The target was KhpA, an RNA-binding protein from an unclassified Armatimonadota bacterium. Its site was a mostly helical surface, where leucines, valines and other nonpolar residues formed a patch bordered by charged side chains.

Target sequence: MSLNPLVETLFRLAAQDEDAVSVSDKNDRGTMVYTVNVAPGDVGRVIGKDGRVVQCIRNVVSAVGAKGGSRTVVKVAARD

Starting minibinder, 89 residues: SKSFFKIKKRAAKQLLDYVEELGFSEEVEKKIKKAIKKLLKKVDKMEEEEEEEEEEELSEEEKRKLAFRFIKSLANIIQEPVKEEEEEN

Co-folded model of the target and the binder:
């Protein structure tokens, strides 16, 4: 049910500092919320120009979640 | 540096290991695995090219394009309509 490994892997592919990537998840009233922390220098990299990288990641996660009957939200945050 | 290629290969192999656990149809799973293997081959080629030209590493932009193209391709495969109206093409 949790897509944590998928989310983690996608962001590690986009980030330069993969060891700084961490993902937490919670169920918020039926929606799975994934909060991804990345190194501060990777925030722009994982978002991409015009947000196109993170949007593609969200599309993948949403499609997988829909197959399992879950709505998903992916949030990006900078680590310390 | 060389760690870029090692890291991306590691992440792609991890995804390859997980794909069977994601619950996709056999057809979609096969397409995802094919895309991951293409990524691995591309990374190997980029690593060889960078070693041959040693004076210049691939630009950050080229490395970012690799990750983006793969992620976009994966999104297309997962969201692709399965069968229905493929008569037009």
């Amino acid at each position: 049910m949790s897509l944590n490994p998928l989310v983690e892997t996608l962001f590690r592919l986009a980030a330069q500092d993969e060891d700084a990537v961490s993902v937490s998840d919670k169920n918020d009233r039926g929606t799975m919320v994934y909060t991804v922390n990345v190194a501060p220098g990777d925030v722009g990299r994982v978002i991409g120009k015009d947000g196109r990288v993170v949007q593609c990641i969200r599309n993948v996660v949403s499609a997988v979640g829909a197959k399992g009957g879950s709505r998903t939200v992916v949030k990006v945050a900078a680590r310390d | 540096s060389k760690s870029f290629f090692k890291i991306k290969k590691r992440a792609a192999k991890q995804l390859l290991d997980y794909v069977e656990e994601l619950g996709f149809s056999e057809e979609v799973e096969k397409k995802i695995k094919k895309a991951i293997k293409k990524l691995l081959k591309k990374v190997d080629k980029m690593e060889e090219e960078e070693e041959e030209e040693e004076e210049e590493e691939l630009s950050e932009e080229e490395k970012r394009k690799l990750a983006f193209r793969f992620i976009k391709s994966l999104a297309n495969i997962i969201q692709e309509p399965v069968k229905e109206e493929e008569e037009e093409n």

At the start, the binder's helix 1 lay against target L13 and E18, while its helix 3 ran along the target helix bearing V53, C56, I57 and V60. Each variant was made from the best design so far, called the parent, and compared with it. All structures and effects described here came from computational prediction, and none was measured.

The first swap, I7L, changed a helix 1 isoleucine that rested against target E18. The predicted effect was positive, and the variant became the parent. Leucine touched the same residue, so the contacts did not explain the gain, though its different branching may have suited the helix better.

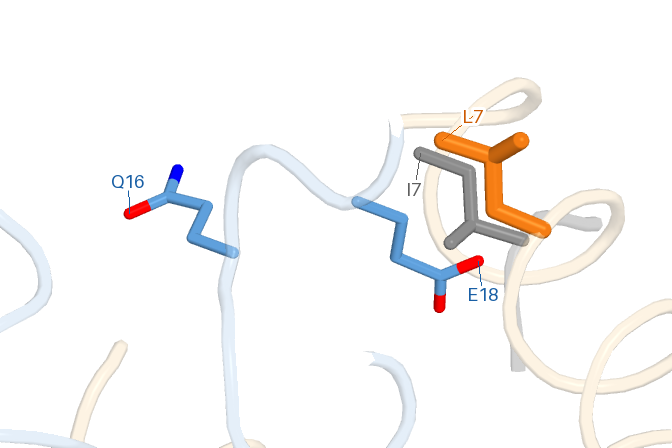
The I7L swap near target Q16 and E18, with the old side chain gray, the new one orange and target residues blue. Here and below, any dashes link polar atoms that lie close in one sampled model; a bond that most other predictions lack is treated as absent in the text.

F68L and A75R came together in helix 3, where F68 had lain against target R52 and V53, and A75 against target C56. Their predicted effect was strongly negative, and the parent stayed. The variant could not be placed on the target with confidence. Losing an aromatic face or pushing a long, charged side chain toward the nonpolar patch could each have been responsible.

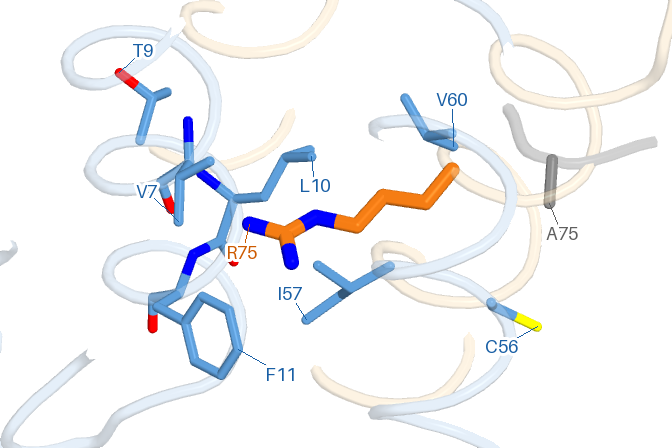
A75R, with the variant laid onto the parent's pose, near target V7, T9, L10, F11, C56, I57 and V60.

In helix 1, K8N was paired with Y18F. K8 had hydrogen-bonded to the backbone of target R12 and A15, touched L13 and formed a salt bridge with E18, while Y18 had met target P5. The pair had a large negative predicted effect and was dropped. No reliable pose emerged. Asparagine may have been too short to reach the target, but its share could not be separated from that of the second swap.

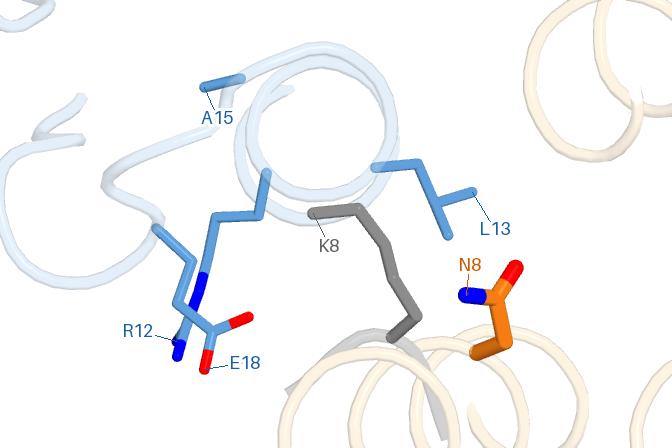
K8N beside target R12, L13, A15 and E18.

A75H replaced the small helix 3 residue touching target C56. The predicted effect was neutral, so alanine remained. Histidine met target N59 instead, suggesting that a larger side chain could find room here without adding anything useful.

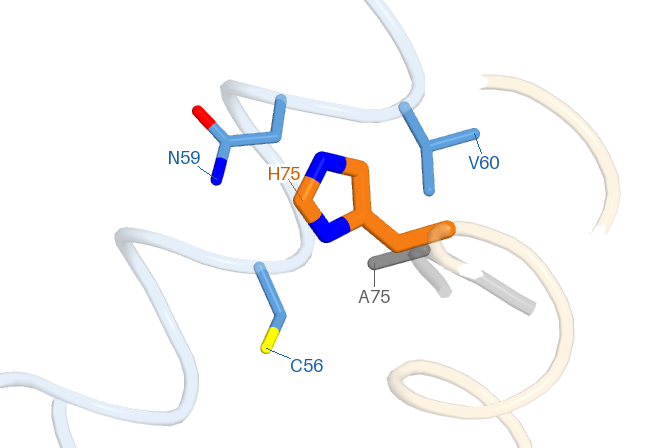
A75H with target C56, N59 and V60.

Binder I71, also in helix 3, sat against target C56 and I57, and the next swap was I71W. Its predicted effect was sharply negative, and isoleucine was retained. There was no trustworthy pose to inspect. Since both residues are hydrophobic, size and shape were the likely problem: the broad indole ring probably could not fit between the helices.

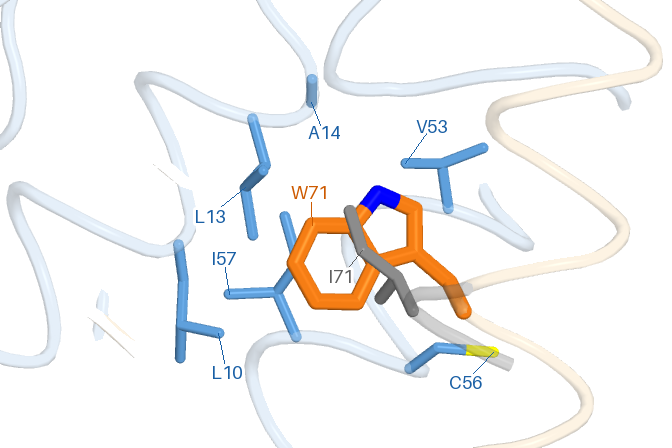
I71W among target L10, L13, A14, V53, C56 and I57.

The next variant combined S3R in helix 1 with E60D in helix 3. S3 had made no consistent target contact, and E60 had formed a salt bridge with target R45. The predicted effect was positive, and both swaps passed into the parent. D60 kept the bridge with a shorter side chain, while R3 just grazed target D19. A positive charge near that acidic edge may have helped, but neither swap could be credited alone.

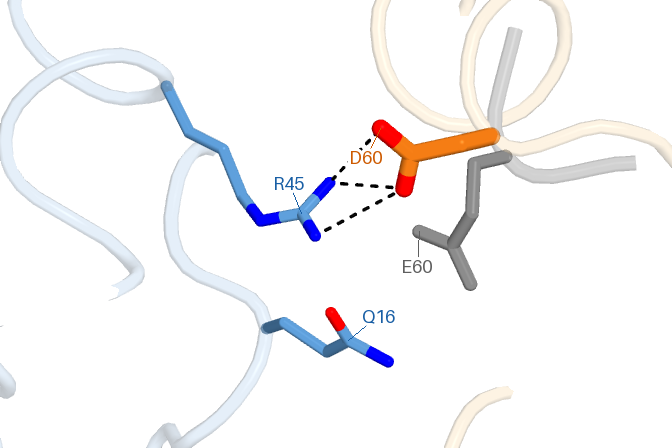
E60D near target Q16 and R45.

I78Y altered a helix 3 residue nestled against target V60 and A63. The predicted effect proved strongly negative, leaving the parent unchanged. Tyrosine kept both contacts and also reached target V64, so lost contacts were not the explanation. Its bulk or polar hydroxyl may have sat poorly on this nonpolar surface, since touching more residues need not mean fitting them better.

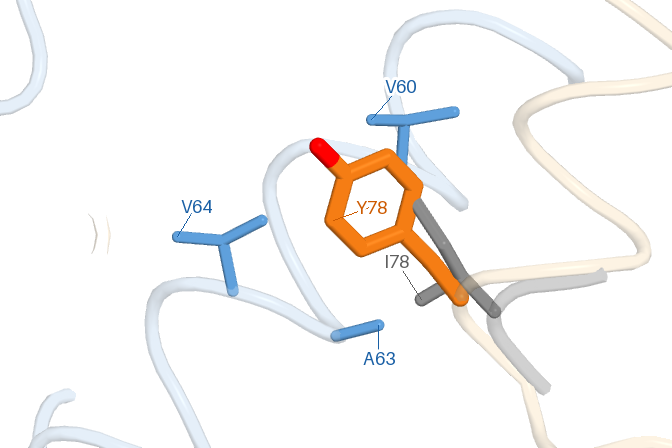
I78Y against target V60, A63 and V64.

R3M and F70K changed the helix 1 arginine that grazed target D19 and the helix 3 phenylalanine that leaned on target L13. A large negative predicted effect followed, and neither swap was kept. The binder's placement became uncertain. Putting a charge where a ring had covered a leucine was a plausible cause, although losing the arginine could also have contributed.

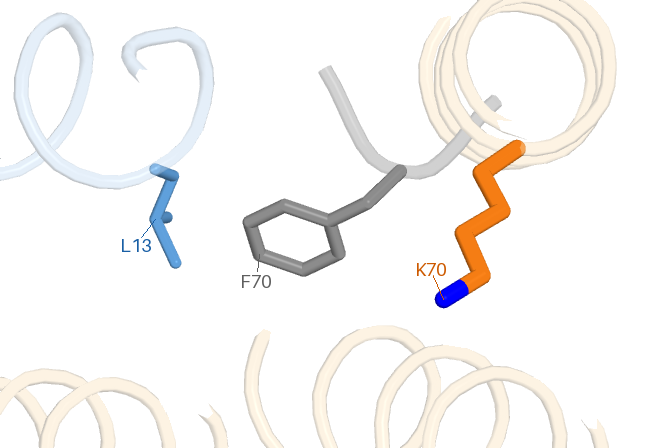
F70K beside target L13, with the variant laid onto the parent's pose.

D60I exchanged the helix 3 aspartate that paired with target R45. Here the predicted effect was negative, and aspartate stayed. Isoleucine only brushed the arginine. Both glutamate and aspartate had formed a salt bridge from this position, so the missing negative charge was the likely cost.

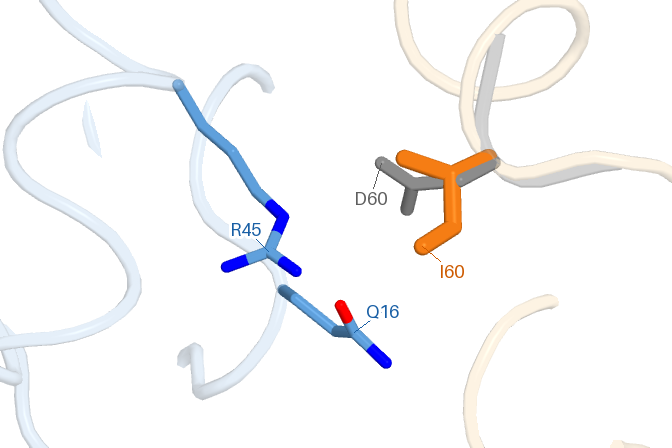
D60I near target Q16 and R45.

K8Q returned to the helix 1 lysine, which in this parent hydrogen-bonded to the backbone of target R12, L13 and A15, lay against L13 and formed a salt bridge with E18. The predicted effect was strongly positive, making this variant the new parent. Glutamine kept only the packing against target L13, but its neighbors rearranged. Binder R3 gained a salt bridge with target E18, while also nearing the like charge of target R12, and binder F4 settled onto target L13. Binder L7, A11 and F24 lost their respective contacts with target E18, L13 and V64. A neutral side chain with more reach than asparagine may have let helix 1 seat itself better, freeing the target glutamate to pair with binder R3.

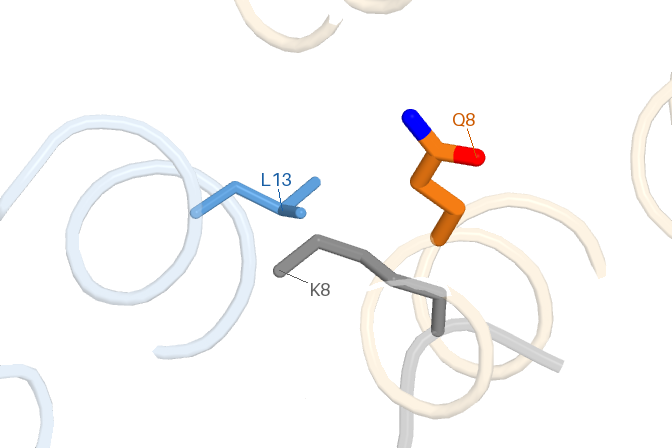
K8Q beside target L13, with the old binder laid onto the new pose.

A67L enlarged a helix 3 residue that scarcely reached target L13. The predicted effect was neutral, and the swap was not adopted. Leucine packed against target L13 and A14, and binder R64 gained hydrogen bonds to the backbone of target A14 and R45. However, binder A11 lost touch with target T9, as did binder F68 with target V53, so gains and losses may have canceled.

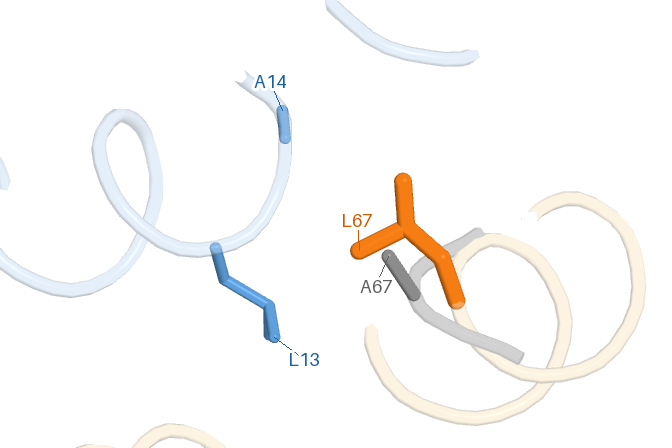
A67L with target L13 and A14.

With K63R, one basic residue replaced another at a helix 3 position in faint contact with target R45. The prediction was essentially unchanged, and the parent stood. The new arginine placed its charge near that of target R45, while binder R64 gained packing against that same residue and binder V82 against target A63. Any repulsion was apparently mild or offset.

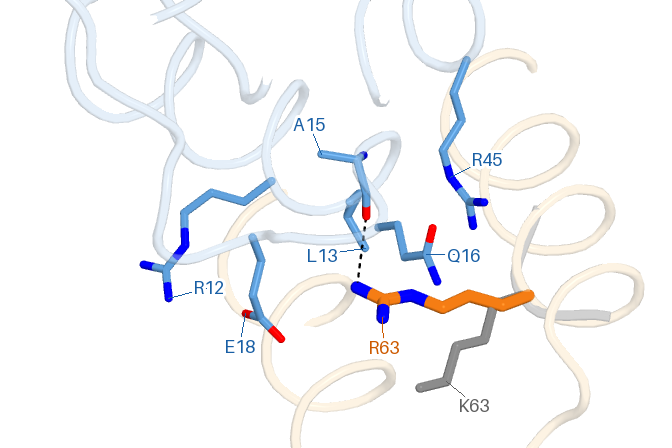
K63R near target R12, L13, A15, Q16, E18 and R45.

E87A removed a charge near the end of helix 3, where the glutamate had no lasting target contact. This had a neutral predicted effect and was not carried forward. Alanine also stayed clear of the target, although binder V82 picked up target A63. The position probably lay too far from the interface to matter.

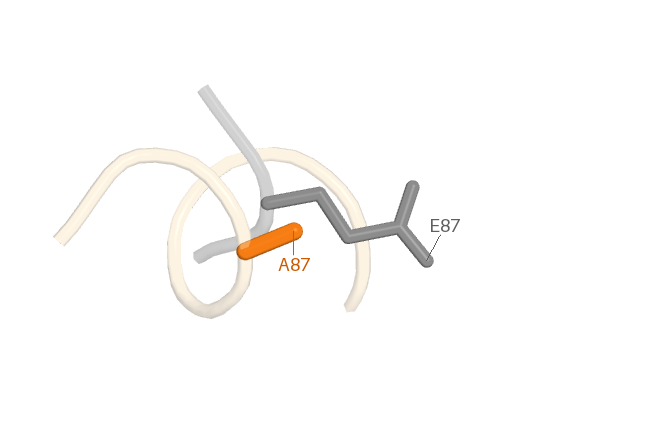
E87A, with no target residue close enough to be drawn.

L74V shortened a helix 3 leucine that lightly touched target L10 and V60. The predicted effect was negligible, so leucine stayed. Valine rested against target V60, and binder R64 against target R45. Either aliphatic side chain seemed adequate for this part of the patch.

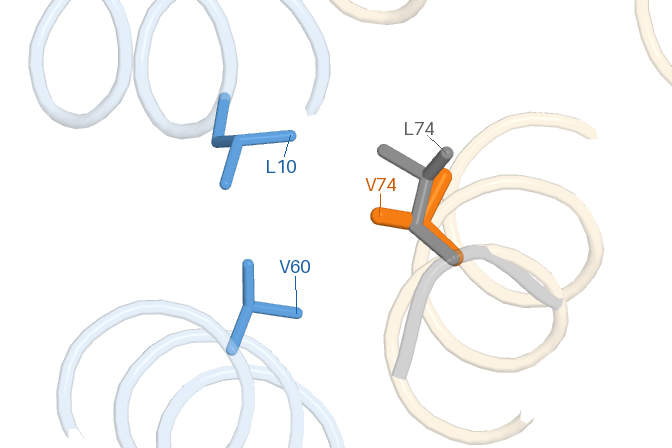
L74V with target L10 and V60.

Back in helix 1, R10T replaced an arginine that lay on target T9, close to the like charge of target R12. The prediction showed no real change, and the parent was kept. Threonine preserved the first contact and removed the charge pairing, while binder V82 met target A63. The two arginines had probably cost little, perhaps because water can screen charges at an interface's edge.

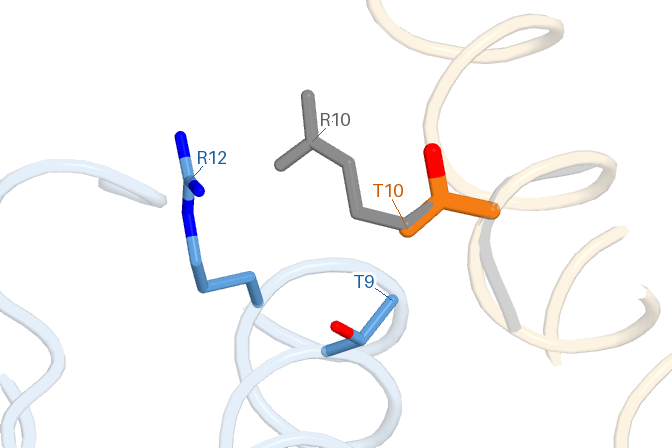
R10T beside target T9 and R12.

Q79I put a hydrophobic residue in place of the helix 3 glutamine that touched target N59. Its predicted effect was neutral, and glutamine remained. Isoleucine made the same contact, and binder R64 added one with target R45. This suggested that the position did not depend on glutamine's amide group.

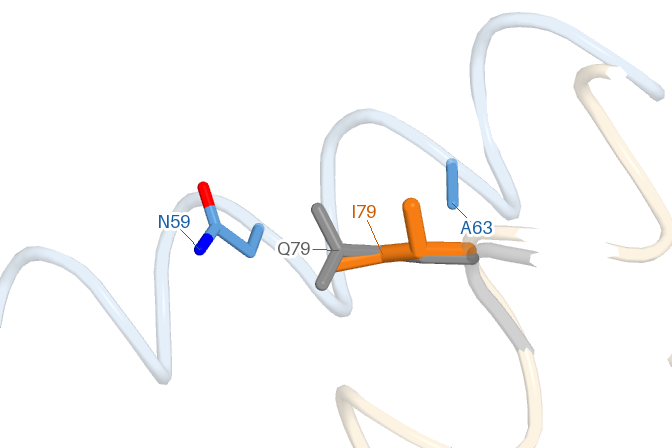
Q79I near target N59 and A63.

R3Y and L7E were made together in helix 1. R3 had formed salt bridges with target E18 and D19, and L7 had rested on target R12 and L13. The predicted effect was heavily negative, and the variant was set aside. Tyrosine found no steady partner, and the new glutamate sat against the like-charged target E18. The pose shifted, with binder F4 leaving target L13 and binder A11 moving onto it. Removing a positive charge and adding a negative one beside an acidic edge probably hurt, though the two swaps were not separated.

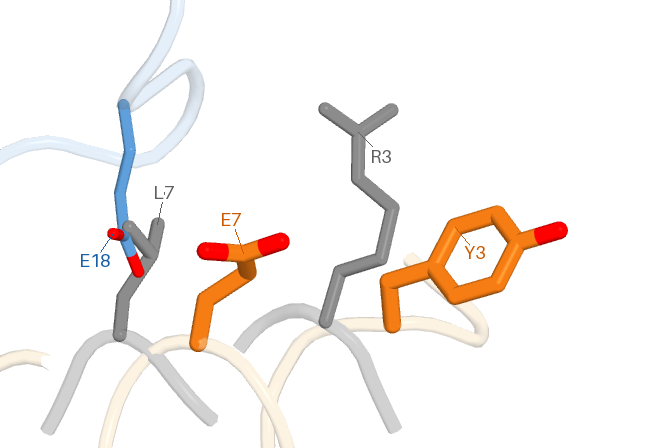
L7E and R3Y near target E18, with the old binder laid onto the new pose.

Y18L changed a helix 1 tyrosine that by now touched target M1, L3, L6 and V64 and hydrogen-bonded to the backbone of target S2. The predicted effect was neutral, and tyrosine was retained. Leucine kept only target L3 and L6, while binder V82 gained target A63. Hydrophobic contact with those two leucines seemed sufficient. That the hydroxyl was dispensable here also hinted that K8N had caused the earlier loss alongside Y18F, although the parent had since changed.

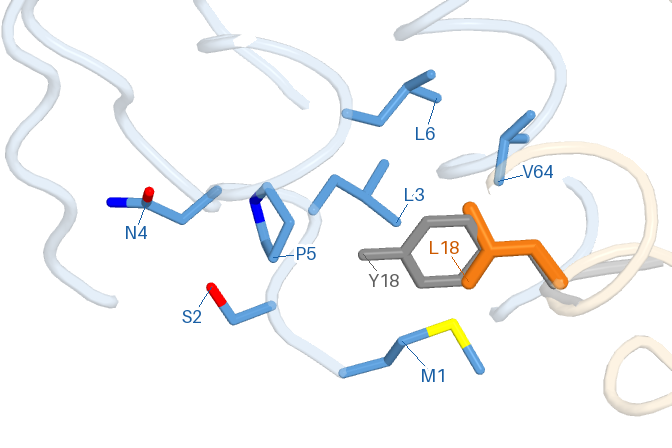
Y18L among target M1, S2, L3, N4, P5, L6 and V64.

The best design overall was the parent established by K8Q, carrying S3R, I7L, K8Q and E60D. Relative to the start, their combined predicted effect was strongly positive, and the interface was modeled with confidence.

Final sequence: SKRFFKLQKRAAKQLLDYVEELGFSEEVEKKIKKAIKKLLKKVDKMEEEEEEEEEEELSDEEKRKLAFRFIKSLANIIQEPVKEEEEEN

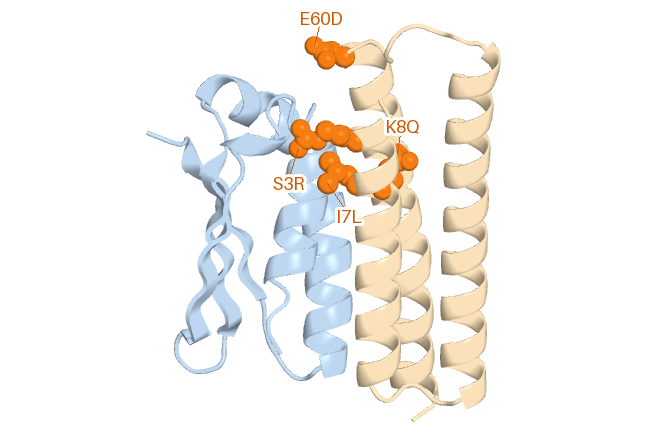
The whole final complex, with the target pale blue, the binder pale orange and side chains that differ from the start as orange spheres.

Against this target, the predictions favored a well-fitted hydrophobic center. In helix 3, binder F68 covered target R52 and V53, binder I71 met target C56 and I57, and binder I78 met target A63. The evidence was clearest at binder positions 71 and 78, where isoleucine fared far better than the large aromatics tried. Binder F4, L7, Q8 and F70 gathered around target L13, with leucine preferred to isoleucine at position 7 and neutral glutamine much preferred to lysine at position 8. At the edges, the predictions favored complementary charges: an acid at binder position 60 for target R45, and probably arginine at position 3 for target E18 and D19. Support for binder R3, F68 and F70 came only from paired swaps and was therefore less certain.

The single swaps tried at binder positions 10, 18, 63, 67, 74, 75, 79 and 87 made little predicted difference, even when they added contacts. The predictions argued against bulky rings at positions 71 and 78 and against losing the acid at 60. More tentatively, they disfavored asparagine at 8, an acid at 7, and positive charges at 70 or 75, facing the target's nonpolar patch.